# Substitutions in a minibinder against RsgA

The target is the CP-type G domain of the small ribosomal subunit biogenesis GTPase RsgA from Staphylococcus aureus.

Target sequence: KNELKRPPVSNIDTLVIVMSAVEPNFSTQLLDRFLVIAHSYQLNARVLVTKKDKTPIEKQFEINELLKIYENIGYETEFIGNDDDRKKIVEAWPAGLIVLSGQSGVGKSTFLNHYRPELNLETNDISKSLNRGKHTTRHVELFERQNGYIADTPGFSAL

Starting binder sequence: SIREIFIKYIQGMIDFAKEEKDPSIAEERKELIEELEELKRRAEEGEDLEDIIREIAVLHRRNPRVFAEALLNR

Backbone model:
Amino acid sequence: KNELKRPPVSNIDTLVIVMSAVEPNFSTQLLDRFLVIAHSYQLNARVLVTKKDKTPIEKQFEINELLKIYENIGYETEFIGNDDDRKKIVEAWPAGLIVLSGQSGVGKSTFLNHYRPELNLETNDISKSLNRGKHTTRHVELFERQNGYIADTPGFSAL
Amino acid sequence: SIREIFIKYIQGMIDFAKEEKDPSIAEERKELIEELEELKRRAEEGEDLEDIIREIAVLHRRNPRVFAEALLNR
């Protein structure tokens, strides 16, 4: 009885659209395409922009100004770098199942590593698994968080 | 400048709307493009930027089949 036209993971409560400020460059047109897809699946969406620490100050300013548009529309946005506490950010997100989506290279795997305690022992193994072509699509993994679950779904990255 | 940032964004909305090919929303798309071009002109003529930002958000929100506004309607 899954009445939603969902990506491979059912019962998603929130889709976090992950963009990077650089490498790949932030694109409002690409973000809008992700938002159209979230709308077509009737998903609640949030916007996360990564790699602030690698971004020239002038570009950081431009991205912050552009994010004001999305906040005025009604989306929650965050712009983070390596110094930000990713676990605290994830735990502040709404309850339920959180799915991360975005292009290859935007930092989803690094963000999820905080929730892979069985993999923390061998960071090189995680990097090797993800880094043998840098992408894996073998399966969707669910990771427990305080108020629900978080997962990666590469199916949205191909837009 | 800040004004230039928003003018570029409005142009991006126009370009995005022109790429949508769904014939079922052709009139909605046409009307949206006309409104966006007027908003761009107002921005270029120096209208208050807070008003411009608010209008951008309104147009984005009112046209969910062109832009993804479903979360605001729930």

Every structure and every change in binding described here is predicted, not measured.

## Trial 1: Ala68Gly

Binder Ala68 lies in helix 3, with unknown contacts because the starting design cannot be placed reliably on the target. In silico, Ala68Gly should raise affinity greatly. Gly68 grazes target Leu35, Val36, His39 and Tyr75, so removing a methyl group may ease the helix's approach in this sequence context. The variant becomes the template, the best design so far, on which further substitutions are made.

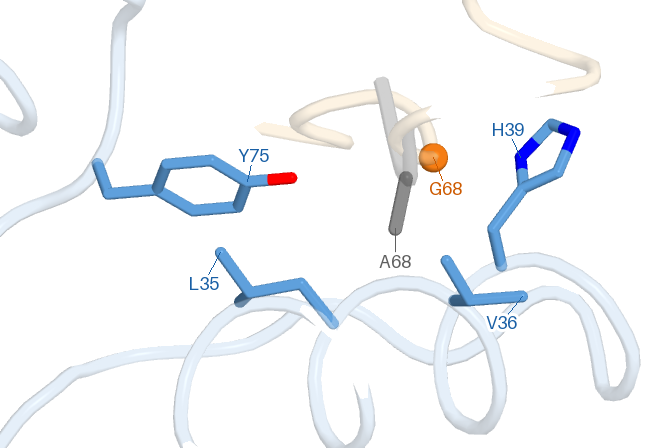
Ala68Gly near target Leu35, Val36, His39 and Tyr75, with the old side chain gray, the new residue orange and target residues blue. In every panel, a dashed line is a polar contact in that particular model; the text counts only contacts that most of the models share.

## Trial 2: Gly12Ile/Phe16Tyr/Arg61Gln

In binder helix 1, Gly12 brushes target Gln29, and Phe16 rests against target Asp32, Arg33 and Val36. In helix 3, Arg61 contacts target Ile73 and hydrogen-bonds to the target's Asn72 backbone. Relative to the template, Gly12Ile/Phe16Tyr/Arg61Gln makes the predicted interaction far weaker. No dependable pose remains. Crowding by Ile12 is one possibility, but the three effects cannot be separated. The template stands.

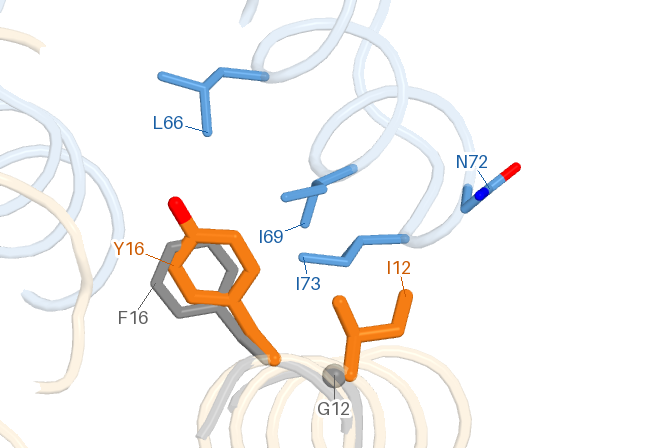
Phe16Tyr and Gly12Ile, with the old binder overlaid on the new pose, and target Leu66, Ile69, Asn72 and Ile73.

## Trial 3: Ile2Lys/Leu72Arg

Binder Ile2, in helix 1, lies against target Phe61 and Glu65, while Leu72, in helix 3, meets target Gly74. Given Ile2Lys/Leu72Arg, the model would expect much improved binding. Lys2 forms a salt bridge with target Glu65, despite the like charge of target Lys68 nearby, and Arg72 only skims target Gly74. The charge pair is a plausible cause, though neither substitution is tested alone. Both join the template.

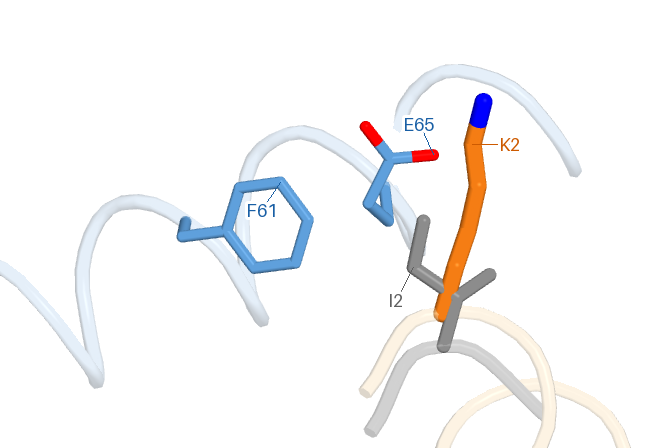
Ile2Lys with target Phe61 and Glu65.

## Trial 4: Arg61Val/Arg72His

Binder Arg61 engages target Ile73 and the Asn72 backbone, and binder Arg72 skims target Gly74. The Arg61Val/Arg72His variant is predicted to bind far less avidly than the template and is dropped. Val61 still meets target Ile73 but cannot supply the hydrogen bond, and binder Ile53 leaves target Ile69. Binder His72 and Asn73 gain backbone hydrogen bonds with target Asn44, which apparently do not compensate.

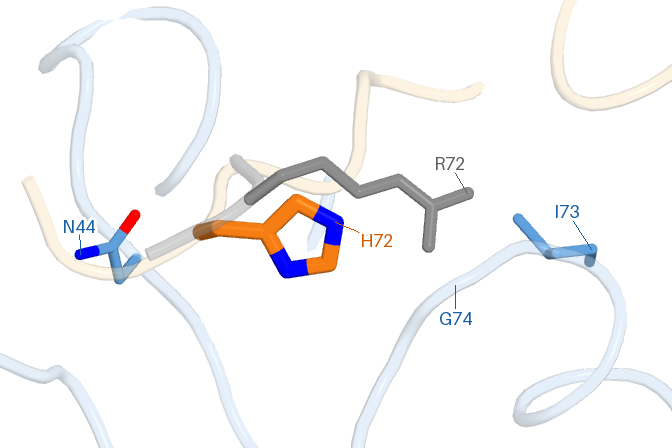
Arg72His with target Asn44, Ile73 and Gly74.

## Trial 5: Ala57Lys

Binder Ala57, in helix 3, sits against target Asn72 and Ile73. With Ala57Lys, modelled binding holds steady. Lys57 keeps only the Asn72 contact, and binder Arg61 loses its hydrogen bond, which suggests that this bond is dispensable. Lysine's flexibility may let it fit without adding anything. The template is unchanged.

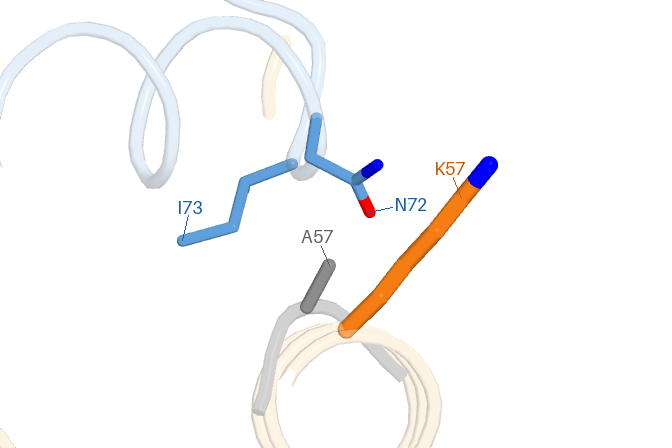
Ala57Lys with target Asn72 and Ile73.

## Trial 6: Phe6Met

Binder Phe6, in helix 1, leans on target Ile69. The prediction for Phe6Met is a neutral change. Met6 reaches the same residue, so this contact probably needs nonpolar surface more than an aromatic ring. The template keeps Phe6.

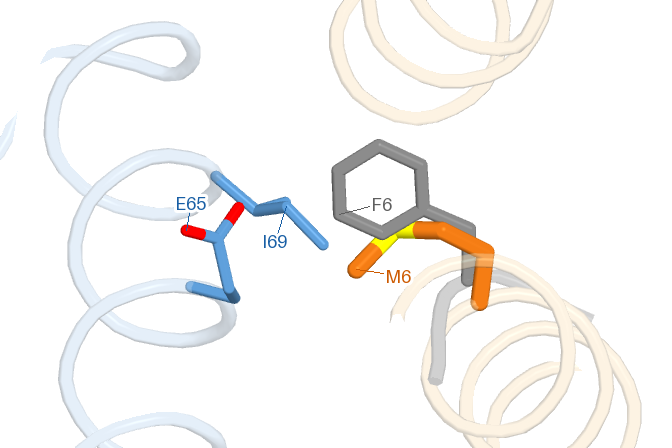
Phe6Met with target Glu65 and Ile69.

## Trial 7: Ile5Asn

Binder Ile5, in helix 1, nestles among target Phe61, Glu62, Glu65 and Leu66. In silico, Ile5Asn should lower affinity sharply. The binder can no longer be placed with confidence. A polar amide is costly to bury against phenylalanine and leucine, which suggests that Ile5 serves as a hydrophobic anchor. It stays in the template.

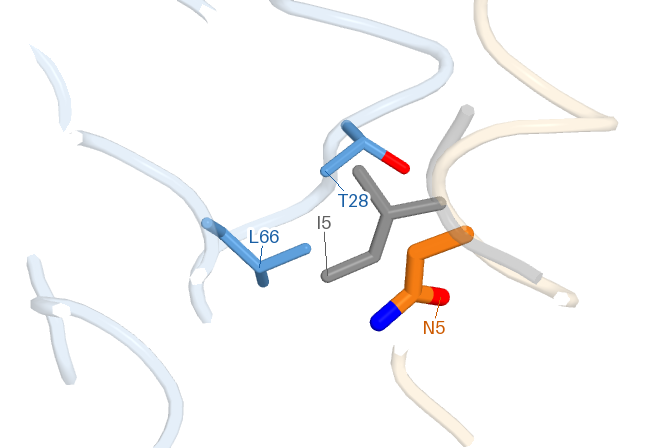
Ile5Asn, with the old binder overlaid on the new pose, and target Thr28 and Leu66.

## Trial 8: Phe6Tyr/Gly68Ala

Binder Phe6 contacts target Ile69, and binder Gly68 grazes target Val36, His39 and Tyr75. Relative to the template, Phe6Tyr/Gly68Ala makes the computed interaction neither stronger nor weaker. Tyr6 adds a hydrogen bond to target Glu65, and Ala68 fits against target Leu35, Val36 and His39. Glycine is thus not always needed at position 68: Tyr6, or the substitutions from trial 3, may offset any cost of alanine. Neither change is kept.

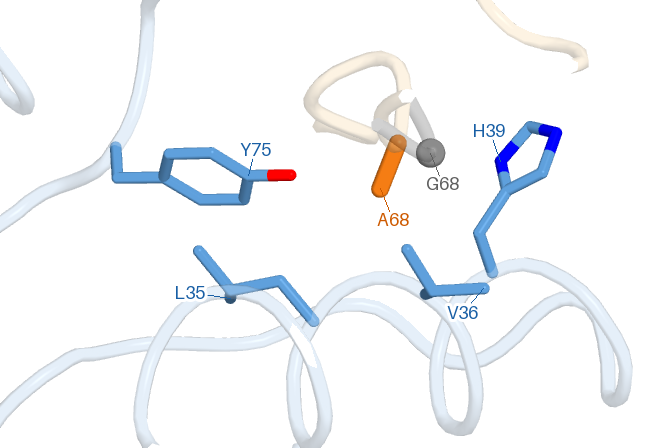
Gly68Ala with target Leu35, Val36, His39 and Tyr75.

## Trial 9: Ile56Met

Binder Ile56, in helix 3, presses on target Ile69. Given Ile56Met, the model would expect essentially unaltered binding. Met6's neighbourhood is not the only route to this target residue, but Met56 touches it lightly, and binder Phe6 loses it. New hydrogen bonds from binder Arg61 and Asn73 to the target backbone may balance the looser packing. The template keeps Ile56.

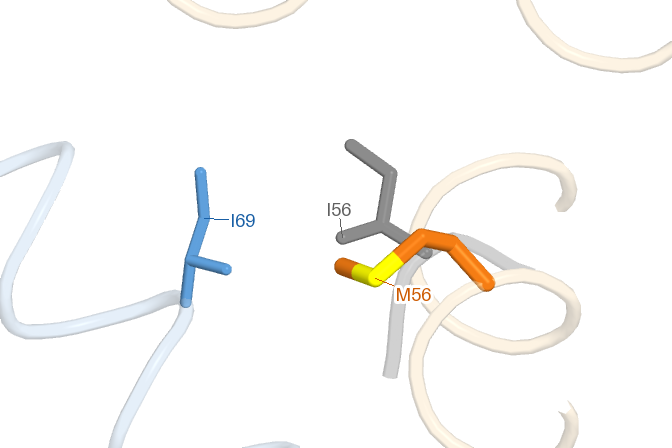
Ile56Met with target Ile69.

## Trial 10: Tyr9Ala/Ile56Leu/Ala57Lys

Binder Tyr9, in helix 1, contacts target Thr28, Leu66, Ile69 and Tyr70, hydrogen-bonding to the last. Binder Ile56 meets target Ile69, and Ala57 meets target Asn72 and Ile73. The Tyr9Ala/Ile56Leu/Ala57Lys variant is expected to bind far less avidly than the template and is discarded. Its pose is uncertain. Removing the large ring with nothing to replace its contacts may be responsible, although that change is not isolated.

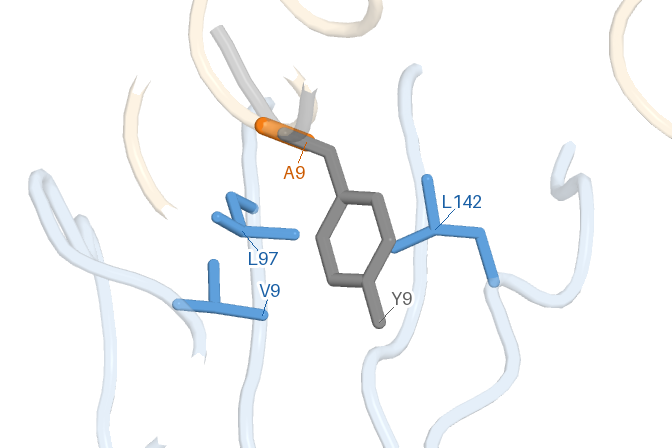
Tyr9Ala, with the old binder overlaid on the new pose, and target Val9, Leu97 and Leu142.

## Trial 11: Ile53Gly/Ala57Lys/Pro64Ile

Along binder helix 3, Ile53 contacts target Lys68 and Ile69, Ala57 meets target Asn72 and Ile73, and Pro64 brushes target His39. With Ile53Gly/Ala57Lys/Pro64Ile, modelled binding rises, and all three enter the template.

The pose shifts. Gly53 grazes target Asn72, Lys57 rests on target Ile73, and Ile64 covers target Leu35, Val36 and His39. Binder His60 now reaches target Tyr70 and hydrogen-bonds to target Tyr75. Isoleucine plausibly suits both the helix and this largely nonpolar patch better than proline. Ala57Lys alone is neutral, but the contributions within this combination remain unresolved.

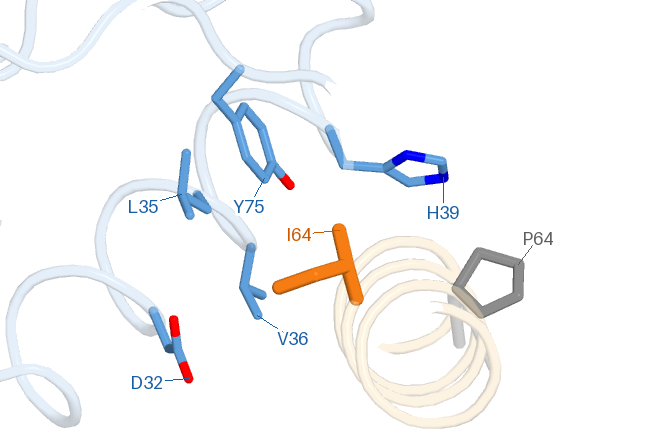
Pro64Ile with target Asp32, Leu35, Val36, His39 and Tyr75.

## Trial 12: Phe6Met/Phe67Tyr

Binder Phe6 lies on target Ile69, and Phe67, in helix 3, on target Val36. Phe6Met/Phe67Tyr amounts to a neutral change in predicted binding. Met6 just reaches target Ile69, while Tyr67 preserves the Val36 contact, presumably because the ring is retained. Neither is carried forward.

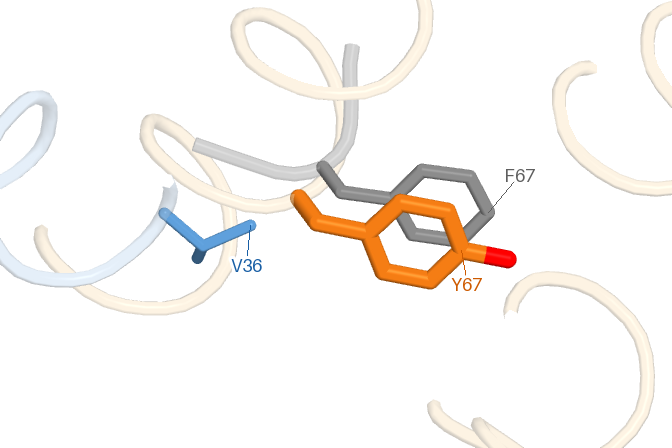
Phe67Tyr with target Val36.

## Trial 13: Tyr9Ala/Asn63Met

Binder Tyr9 still contacts target Thr28, Leu66, Ile69 and Tyr70, now without its hydrogen bond. Binder Asn63, in helix 3, has no consistent target partner. In silico, Tyr9Ala/Asn63Met should raise affinity, and both join the template.

Ala9 only grazes target Leu66 and Ile69. Met63 settles against target Asp32, and binder His60 moves its hydrogen bond from target Tyr75 to Asp32. The contrast with trial 10 suggests that Tyr9 becomes expendable once helix 3 engages this region, though neither substitution can take sole credit.

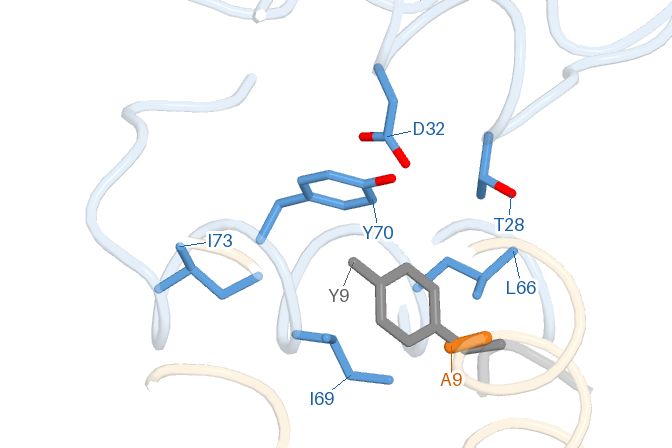
Tyr9Ala with target Thr28, Asp32, Leu66, Ile69, Tyr70 and Ile73.

## Trial 14: Arg65Ser

Binder Arg65, in helix 3, lies against target His39. Relative to the template, Arg65Ser leaves the predicted interaction about as strong. Ser65 scarcely reaches His39, but binder Glu69 now leans on that target residue and may compensate. The template keeps Arg65.

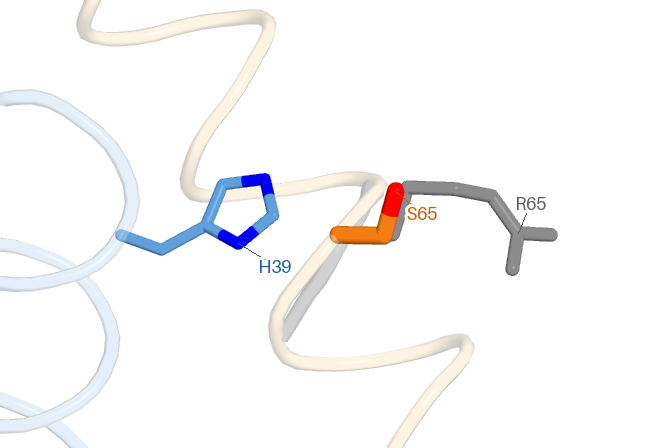
Arg65Ser with target His39.

## Trial 15: Arg65Thr

The same binder arginine, beside target His39, becomes threonine. Given Arg65Thr, the model would expect largely unaltered binding. Thr65 maintains the contact, so neither length nor positive charge appears necessary here. The template stands.

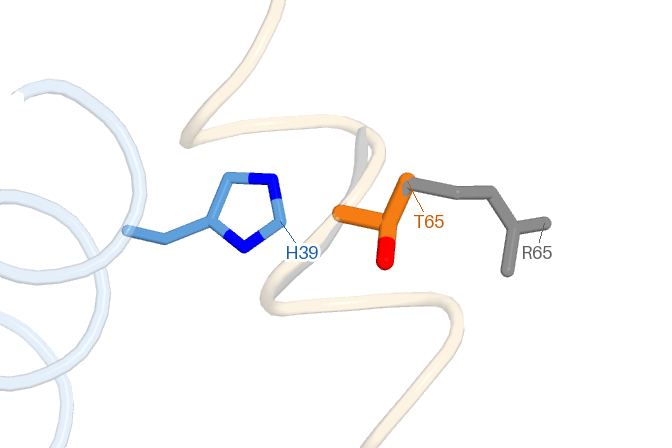
Arg65Thr with target His39.

## Trial 16: Gly12Thr/Phe16Tyr

Binder Gly12 skims target Thr28 and Gln29, while Phe16 covers target Gln29, Asp32, Arg33 and Val36. The Gly12Thr/Phe16Tyr variant is predicted to bind about as well as the template and is not adopted. Thr12 meets both partners more fully, and Tyr16 keeps the ring's contacts. This tolerance points toward Gly12Ile or Arg61Gln as the trouble in trial 2, although the template has since changed.

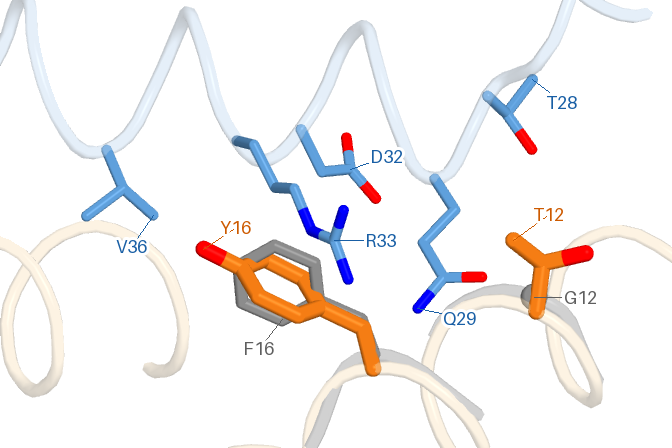
Phe16Tyr and Gly12Thr with target Thr28, Gln29, Asp32, Arg33 and Val36.

## Trial 17: Arg61Met/Glu69His

In binder helix 3, Arg61 rests on target Ile73 and hydrogen-bonds to its backbone, while Glu69 brushes target His39. With Arg61Met/Glu69His, computed binding holds steady. Met61 and His69 touch those respective partners only lightly. The arginine's hydrogen bond again seems dispensable, perhaps offset by a new one from binder Glu19 to target Gln29. Neither substitution is kept.

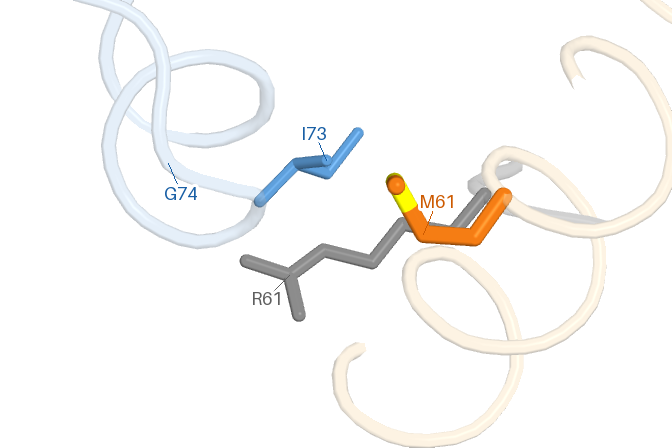
Arg61Met with target Ile73 and Gly74.

## What the predictions favor

The best design overall comes from trial 13: SKREIFIKAIQGMIDFAKEEKDPSIAEERKELIEELEELKRRAEEGEDLEDIGREIKVLHRRMIRVFGEALRNR

It carries Ile2Lys/Tyr9Ala/Ile53Gly/Ala57Lys/Asn63Met/Pro64Ile/Ala68Gly/Leu72Arg. Its interface is modelled with confidence, and its predicted binding is far better than that of the starting design.

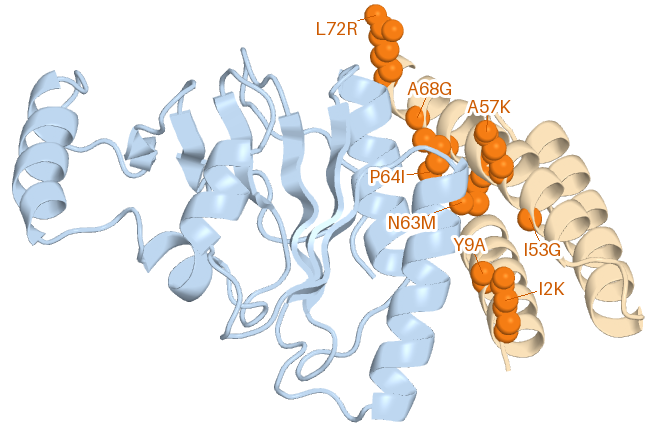
The whole final complex, with the target pale blue, the binder pale orange and side chains that differ from the start as orange spheres.

The predictions favor two binder helices laid against a mostly helical target surface. On helix 1, the clearest need is a hydrophobic side chain at position 5, against target Phe61 and Leu66. Position 6 offers nonpolar surface to target Ile69, and position 16 an aromatic ring to target Arg33 and Val36. Binder Lys8 and Glu20 add salt bridges with target Glu62 and Arg33, respectively.

On helix 3, the favored combination places Lys57 and Arg61 on target Ile73, His60 and Met63 at target Asp32, and nonpolar Ile64, Phe67 and Leu71 along target Leu35 to Ser40. Position 68 is small, with glycine the safer choice, while position 65 accepts short polar residues.

The predictions argue against polar asparagine at position 5 and, less certainly, against removing Tyr9 without compensating contacts. The combinations Gly12Ile/Phe16Tyr/Arg61Gln and Arg61Val/Arg72His are also best avoided, though no single member of either can be blamed.